The target was an XRE family transcriptional regulator from an unclassified Pantoea, with the sequence: MDGHTSPARFLAYLLTEHDISETQLCDRCGLDSDIAWAFLAGHLPVTQTLAEQLGTVFHSPGFWLTRQAIWMRARSDADAQAGCDGTPPC

The starting binder was a nanobody, with the sequence: QVQLVESGGGSVQAGGSLRLSCAASGVTSNIVLNGWFRQAPGKQREFVAAISRKGGTTYYADSVKGRFTITRDNAKNTMYLQMDSLKPEDTAVYYCNALARLSAPRYEVYWGQGTQVTVSS

A model of the two together, with the target as the first chain:
Amino acid sequence: MDGHTSPARFLAYLLTEHDISETQLCDRCGLDSDIAWAFLAGHLPVTQTLAEQLGTVFHSPGFWLTRQAIWMRARSDADAQAGCDGTPPC
Amino acid sequence: QVQLVESGGGSVQAGGSLRLSCAASGVTSNIVLNGWFRQAPGKQREFVAAISRKGGTTYYADSVKGRFTITRDNAKNTMYLQMDSLKPEDTAVYYCNALARLSAPRYEVYWGQGTQVTVSS
């Protein structure tokens, strides 16, 4: 079921698991707070830039890019089976 | 507090170009990120592109990178999506949005009503 967990939801899990605030995330990853919020809220996917920033602290850049690709494939498969739905990106 | 109006959609042949506009009105000084999303029939809405107010950083979905260009004119409170080398799979309703920072960590997201883009093979 990992392909059905968005990268944003997974990051939220990691923040909870490690007791990391959004401020600490931004400081450690070099993220603008508005961009961090947008990513966590599902308004931005993992781009190359975000993968590099997240991967300095959590796993690796490749991990985030792969997780994005798996999730996008899972969404594409769900669309083909169920038709259009309003499932949020996060 | 923010109204967004898309324009510029229409029908073109594959390989053609369109330019979408998203005009913002109302209280726009706290907008920090503008974006385009699209939804094809039977599919979930997907991210296309975004541009930050601070630094003008652009973000693109892999499927459109190199073909689409997002820009923003802060003086006109309007953002644009230049769409080149269009493919039939780009056919969708395109929505602009705006992320407004109220009081961090509080944000509000505003959406336009959408504009149809149809690309014929």
């Amino acid at each position: 079921m990992d392909g059905h967990t968005s990268p944003a939801r997974f990051l939220a899990y990691l923040l909870t698991e490690h007791d990391i605030s959004e401020t600490q995330l931004c400081d450690r990853c070099g993220l603008d707070s508005d961009i961090a919020w947008a990513f966590l809220a599902g308004h931005l996917p993992v781009t190359q830039t975000l993968a590099e920033q997240l991967g300095t602290v959590f796993h690796s850049p490749g991990f985030w890019l792969t997780r994005q690709a798996i999730w996008m494939r899972a969404r594409s498969d769900a669309d083909a089976q169920a038709g259009c739905d309003g499932t949020p990106p996060c | 507090q923010v109204q967004l109006v898309e324009s510029g959609g229409g029908s073109v042949q594959a390989g053609g170009s369109l330019r979408l506009s998203c005009a913002a009105s109302g209280v726009t000084s706290n907008i920090v990120l503008n974006g385009w999303f699209r939804q094809a029939p039977g599919k979930q809405r997907e991210f296309v592109a975004a541009i930050s107010r601070k630094g003008g950083t652009t973000y693109y979905a892999d499927s459109v990178k190199g073909r689409f260009t997002i820009t923003r004119d802060n003086a006109k409170n309007t953002m644009y999506l230049q769409m080149d080398s269009l493919k039939p799979e780009d056919t969708a309703v395109y929505y602009c949005n705006a992320l407004a920072r109220l009081s961090a960590p509080r944000y509000e997201v505003y959406w336009g009503q959408g504009t149809q883009v149809t690309v014929s093979s």

The site combined helical residues of the target, including Asp34, Ile35, Trp37 and Ala38, with its loop residues Asp32 and His43 to Thr47. Numbering runs sequentially along each chain and follows no antibody scheme. All structures and changes in binding were computed, and none was measured.

The first step, p.Val109Asn, replaced a CDR3 valine that lay against target His43. Predicted affinity rose, and the variant became the incumbent, the best design so far and the basis for further substitutions. Binder Asn109 and Asn97 both gained hydrogen bonds to His43, suggesting that the imidazole suited polar partners.

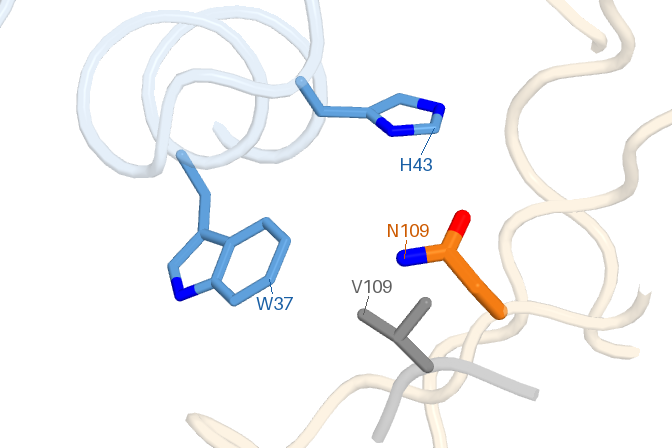
The p.Val109Asn substitution, with the old side chain gray, the new one orange, and target Trp37 and His43 blue. Only one of the repeated predictions is pictured each time, with dashes for its possible hydrogen bonds; the description keeps to bonds found in a majority of the models.

Next, p.Tyr59Ile + p.Tyr107Gln replaced a CDR2 tyrosine touching target Ile35, Thr47, Thr49 and Leu50, and a CDR3 tyrosine that contacted target Trp37 and hydrogen-bonded to Asp34. The result was a predicted gain, and both substitutions were kept. Each new residue lost contacts, but the binder shifted, bringing its Val32 against target Trp37 and its Ser52 into a hydrogen bond with target Asp32. This repositioning may have outweighed the losses.

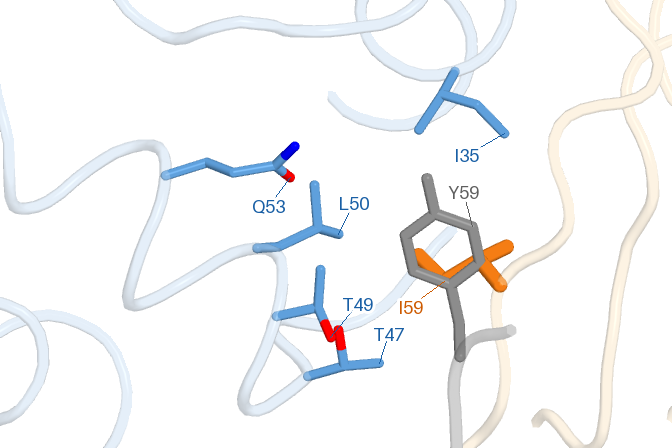
The p.Tyr59Ile substitution beside target Ile35, Thr47, Thr49 and Leu50.

In p.Arg53Lys + p.Leu99Glu, the outgoing CDR2 arginine had grazed target Asp34, while the CDR3 leucine had rested on target Trp37, Ala38 and His43. Predicted affinity fell sharply. Glu99 hydrogen-bonded to the histidine but left the other partners, and binder Phe37 and Asn97 lost their hold on that histidine. Placing a charge on a largely nonpolar patch was a plausible cause, though it was not tested alone.

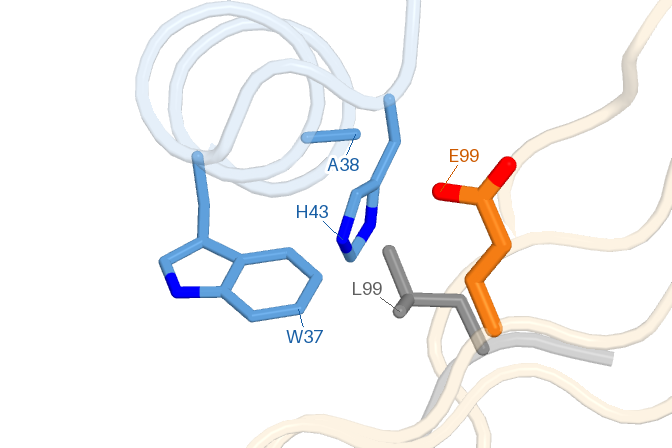
The p.Leu99Glu substitution with target Trp37, Ala38 and His43.

The substitution p.Gly55Tyr enlarged a CDR2 residue that scarcely reached target Asp32. Predicted binding was essentially unchanged, and the incumbent stayed. The tyrosine made the same marginal contact, so its ring apparently found little to engage.

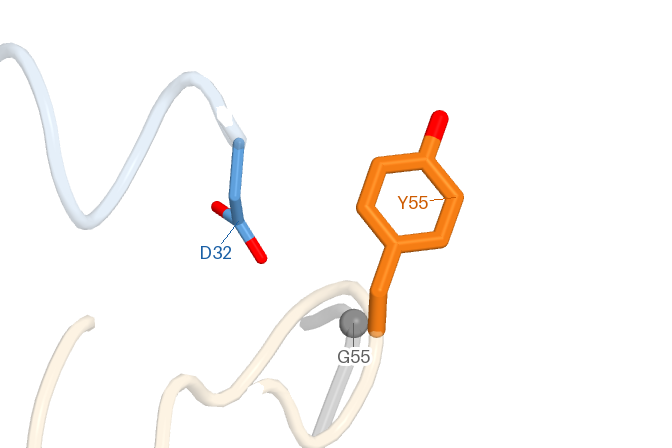
The p.Gly55Tyr substitution near target Asp32.

In CDR1, p.Leu33Phe replaced a leucine that leaned on target Leu44. This variant was predicted to bind far worse. The ring also reached target Ile35, Ala38 and His43, but the added contacts probably reflected crowding in a space suited to leucine.

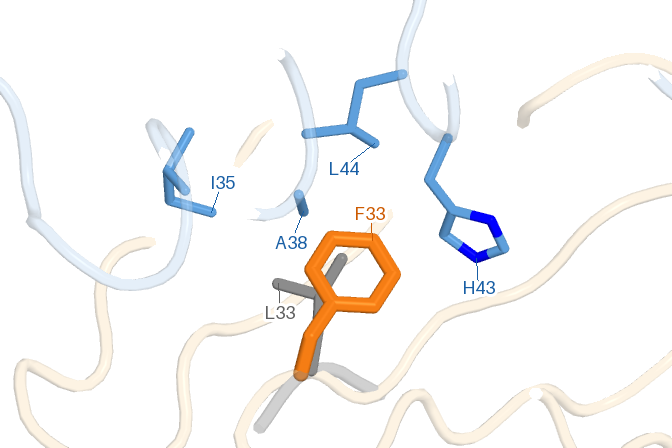
The p.Leu33Phe substitution among target Ile35, Ala38, His43 and Leu44.

With p.Arg53Met, the binder residue skirting target Asp34 lost its charge. Predicted affinity held level, and the substitution was not kept. Methionine found no stable partner and binder Ser52 slipped off target Ile35, implying that neither the arginine nor that contact mattered much.

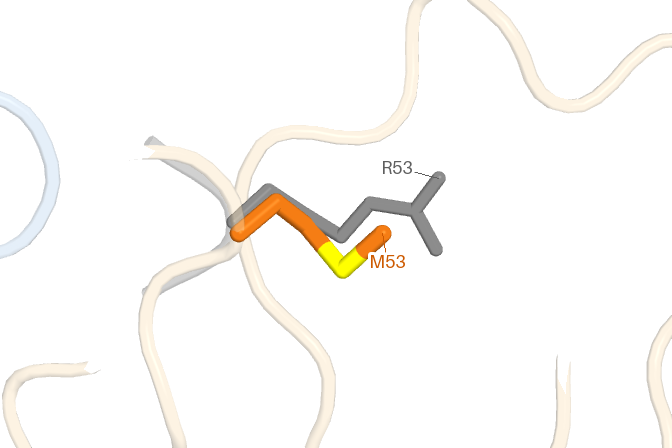
The p.Arg53Met substitution, with no target residue near enough to be drawn.

The step p.Ser52Ala + p.Gln107Leu altered the serine that bonded to target Asp32 and touched Ile35, and the glutamine lying on target Trp37. No appreciable predicted change followed, leaving the incumbent in place. Ala52 only brushed target Asp32 and Asp34, while Leu107 kept the tryptophan contact. Either the hydrogen bond was dispensable or the leucine compensated for it.

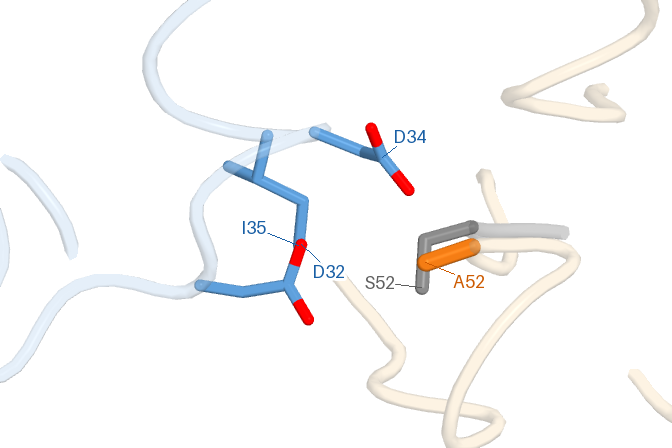
The p.Ser52Ala substitution beside target Asp32, Asp34 and Ile35.

Within CDR3, p.Arg101Trp + p.Asn109Met replaced an arginine resting on target Trp37 and the asparagine bonded to target His43. A large predicted loss resulted. Both new residues touched the same partners, but Met109 made no hydrogen bond. Losing that bond, losing the arginine's charge or adding a bulky indole could each have contributed.

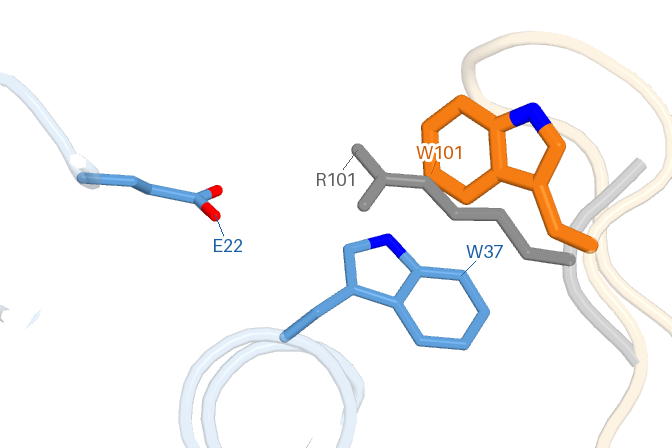
The p.Arg101Trp substitution with target Glu22 and Trp37.

The binder leucine against target Leu44 was then changed by p.Leu33Trp. Predicted affinity fell steeply. The indole contacted target Ala38, His43 and Leu44 and, like phenylalanine, appeared too large for the position.

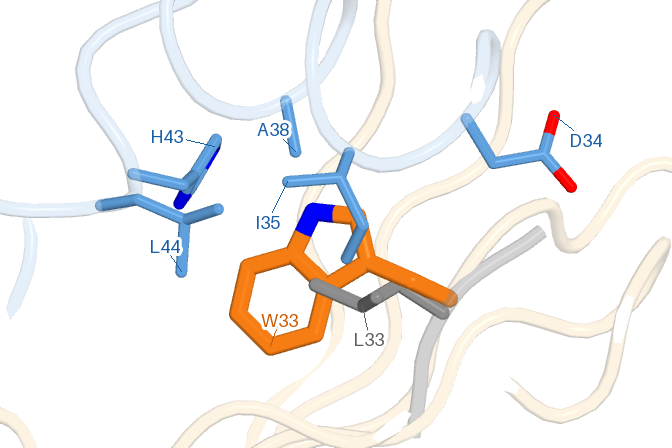
The p.Leu33Trp substitution near target Ala38, His43 and Leu44.

The pair p.Thr57Arg + p.Asn97Thr changed a CDR2 threonine that bonded to target Asp32 and touched Ile35, and a CDR3 asparagine bonded to target His43. It was predicted to bind about as well as the incumbent and was set aside. Both bonds disappeared, although Arg57 still touched the aspartate. Binder Gln107 formed a new hydrogen bond to the histidine, perhaps offsetting the loss.

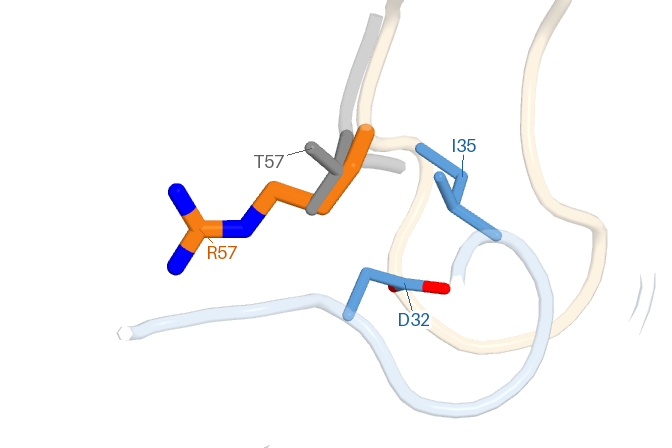
The p.Thr57Arg substitution beside target Asp32 and Ile35.

In p.Ala50Phe + p.Asn109Tyr, aromatic rings replaced a CDR2 alanine just within reach of target Leu44 and the asparagine bonded to target His43. The predicted loss was large. Phe50 met target Ile35, Ala38, His43 and Leu44, while Tyr109 traded the histidine bond for one to the backbone of target Ala41 and reached the target's C-terminal tail. Phe50 may have crowded the same patch as the rings at binder position 33, but its effect could not be separated from the tyrosine's.

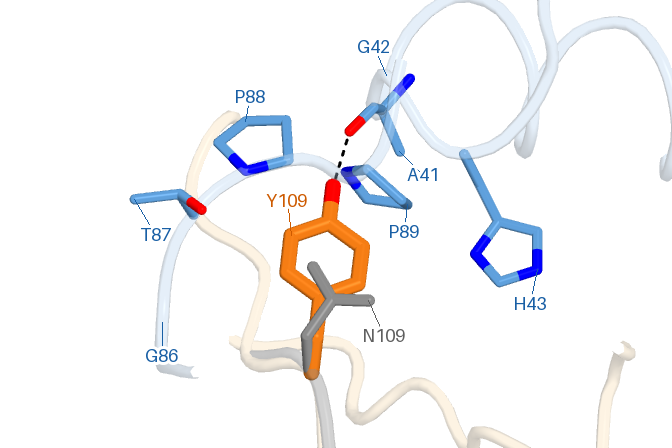
The p.Asn109Tyr substitution, with the old binder superposed on the new pose, near target Ala41, His43 and Thr87 to Pro89.

The substitution p.Ile59Val shortened a side chain touching target Ile35, Thr47 and Leu50. Predicted affinity hardly moved, and isoleucine was retained. Valine reached only Ile35, suggesting that isoleucine's other contacts were worth little.

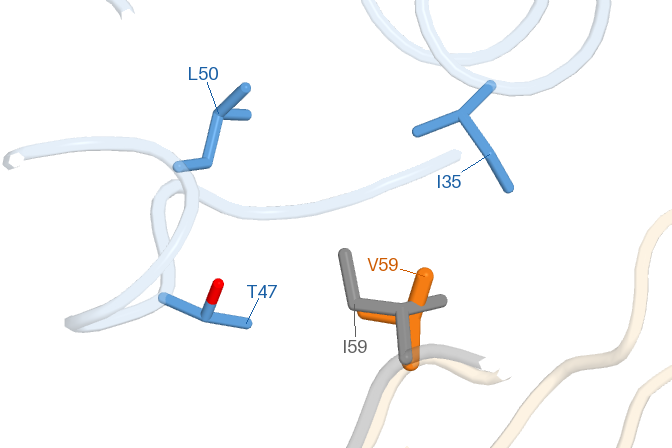
The p.Ile59Val substitution with target Ile35, Thr47 and Leu50.

Then p.Gly55Tyr + p.Ile59Tyr revisited the glycine near target Asp32 and the isoleucine on target Ile35, Thr47 and Leu50. The design was predicted to bind better and became the incumbent. Tyr55 remained peripheral, whereas the restored Tyr59 kept isoleucine's partners, added target Leu44, and hydrogen-bonded to target Thr47 and the backbone of Pro45 and Thr47. Since p.Gly55Tyr alone had been neutral, Tyr59 was the likelier source of the gain.

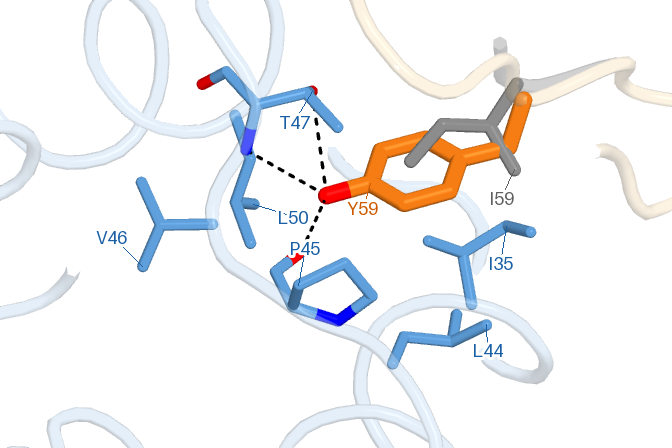
The p.Ile59Tyr substitution among target Ile35, Leu44, Pro45, Thr47 and Leu50.

The step p.Leu33Phe + p.Lys54Arg changed the leucine on target Leu44 and a CDR2 lysine joined to target Asp34 by a backbone hydrogen bond. Predicted affinity dropped markedly. Arg54 preserved that bond, but Phe33 reached target Ala38, and binder Tyr59 lost its bonds to the target backbone. The ring was the probable cause, having already been harmful alone.

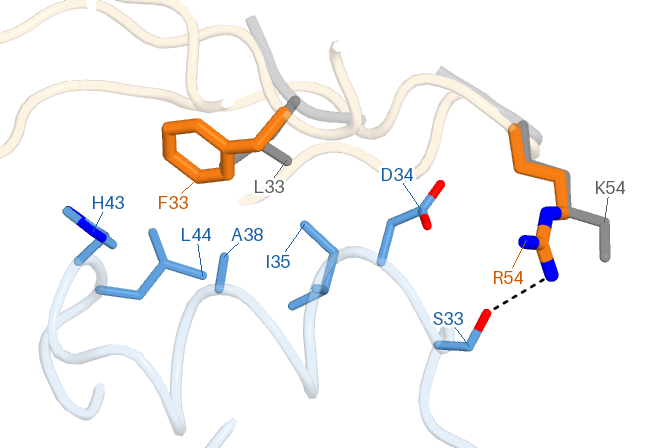
The substitutions p.Leu33Phe + p.Lys54Arg near target Asp34, Ala38 and Leu44.

In p.Leu33Phe + p.Leu99Phe, the two leucines had together covered target Trp37, Ala38, His43 and Leu44. Binding was predicted to be much worse. The rings retained those partners and added target Ala41, while binder Tyr59 lost its backbone bond to target Thr47. Crowding by Phe33 could have sufficed, leaving the effect of Phe99 unresolved.

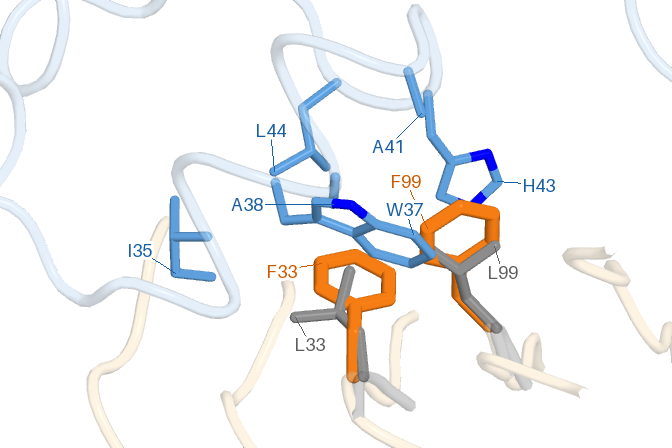
The substitutions p.Leu33Phe + p.Leu99Phe with target Trp37, Ala38, Ala41, His43 and Leu44.

The pair p.Arg53Ser + p.Tyr59Arg replaced the arginine grazing target Asp34 and the tyrosine bonded to target Pro45 and Thr47. Predicted affinity fell. Ser53 stayed marginal, and Arg59 exchanged the tyrosine's partners for target Thr49 and Gln53. As binder position 53 had tolerated methionine, losing the tyrosine's packing and hydrogen bonds seemed the better explanation.

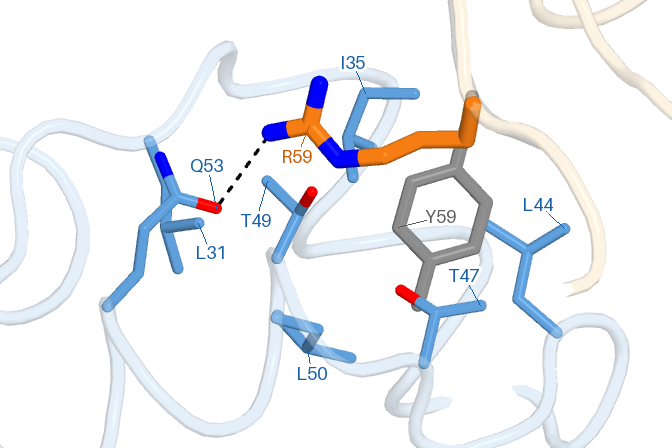
The p.Tyr59Arg substitution near target Thr47, Thr49 and Gln53.

With p.Val32Leu + p.Arg53Met, the changes fell on a CDR1 valine against target Asp34 and Trp37 and the arginine near that aspartate. A predicted loss followed. Leu32 kept valine's partners, but binder Ser52 and Thr57 left target Ile35, and a bond to target Asp34 passed from binder Lys54 to Ser52. The longer leucine may have displaced CDR2, given that p.Arg53Met had been neutral in an earlier incumbent.

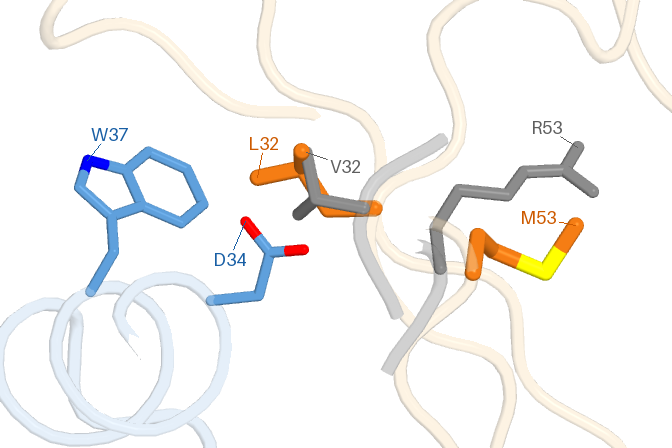
The substitutions p.Val32Leu + p.Arg53Met beside target Asp34 and Trp37.

The best design overall carried p.Gly55Tyr + p.Tyr107Gln + p.Val109Asn, had a confidently modelled interface, and was predicted to bind far better than the start. Its sequence was: QVQLVESGGGSVQAGGSLRLSCAASGVTSNIVLNGWFRQAPGKQREFVAAISRKYGTTYYADSVKGRFTITRDNAKNTMYLQMDSLKPEDTAVYYCNALARLSAPRQENYWGQGTQVTVSS

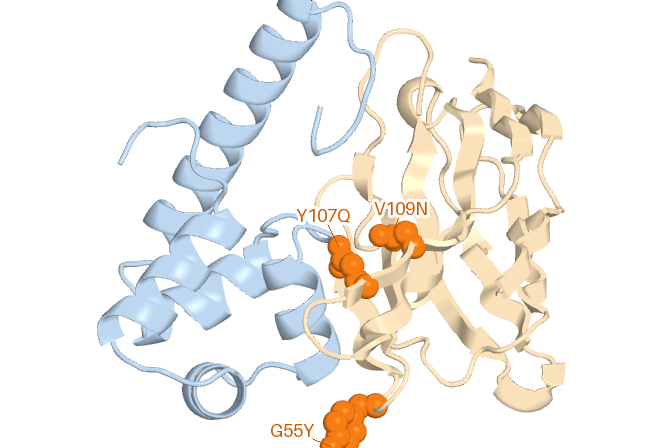
The final complex, with the target pale blue, the binder pale orange and side chains differing from the start as orange spheres.

The predictions favored a binder that offered target His43 a compact hydrogen-bonding partner, Asn109, and placed Tyr59 where it could both pack against target Ile35 and Leu50 and bond to the loop at Pro45 and Thr47. Around target Trp37, Ala38 and Leu44, they favored modest aliphatic side chains, the binder's Val32, Leu33 and Leu99, with its Arg101 and Gln107 also meeting the tryptophan and its framework Phe37 and Phe47 lying against the loop. Binder positions 53 and 55 were permissive, and 52, 57, 97 and 107 tolerated the paired changes that left predicted binding level.

The clearest feature to avoid was an aromatic ring at binder position 33. Also disfavored, though only in combinations, were Leu32, Phe50, Arg59, glutamate or phenylalanine at 99, Trp101, and methionine or tyrosine at 109. On this surface, predicted affinity appeared to depend more on fit and well-placed hydrogen bonds than on added bulk.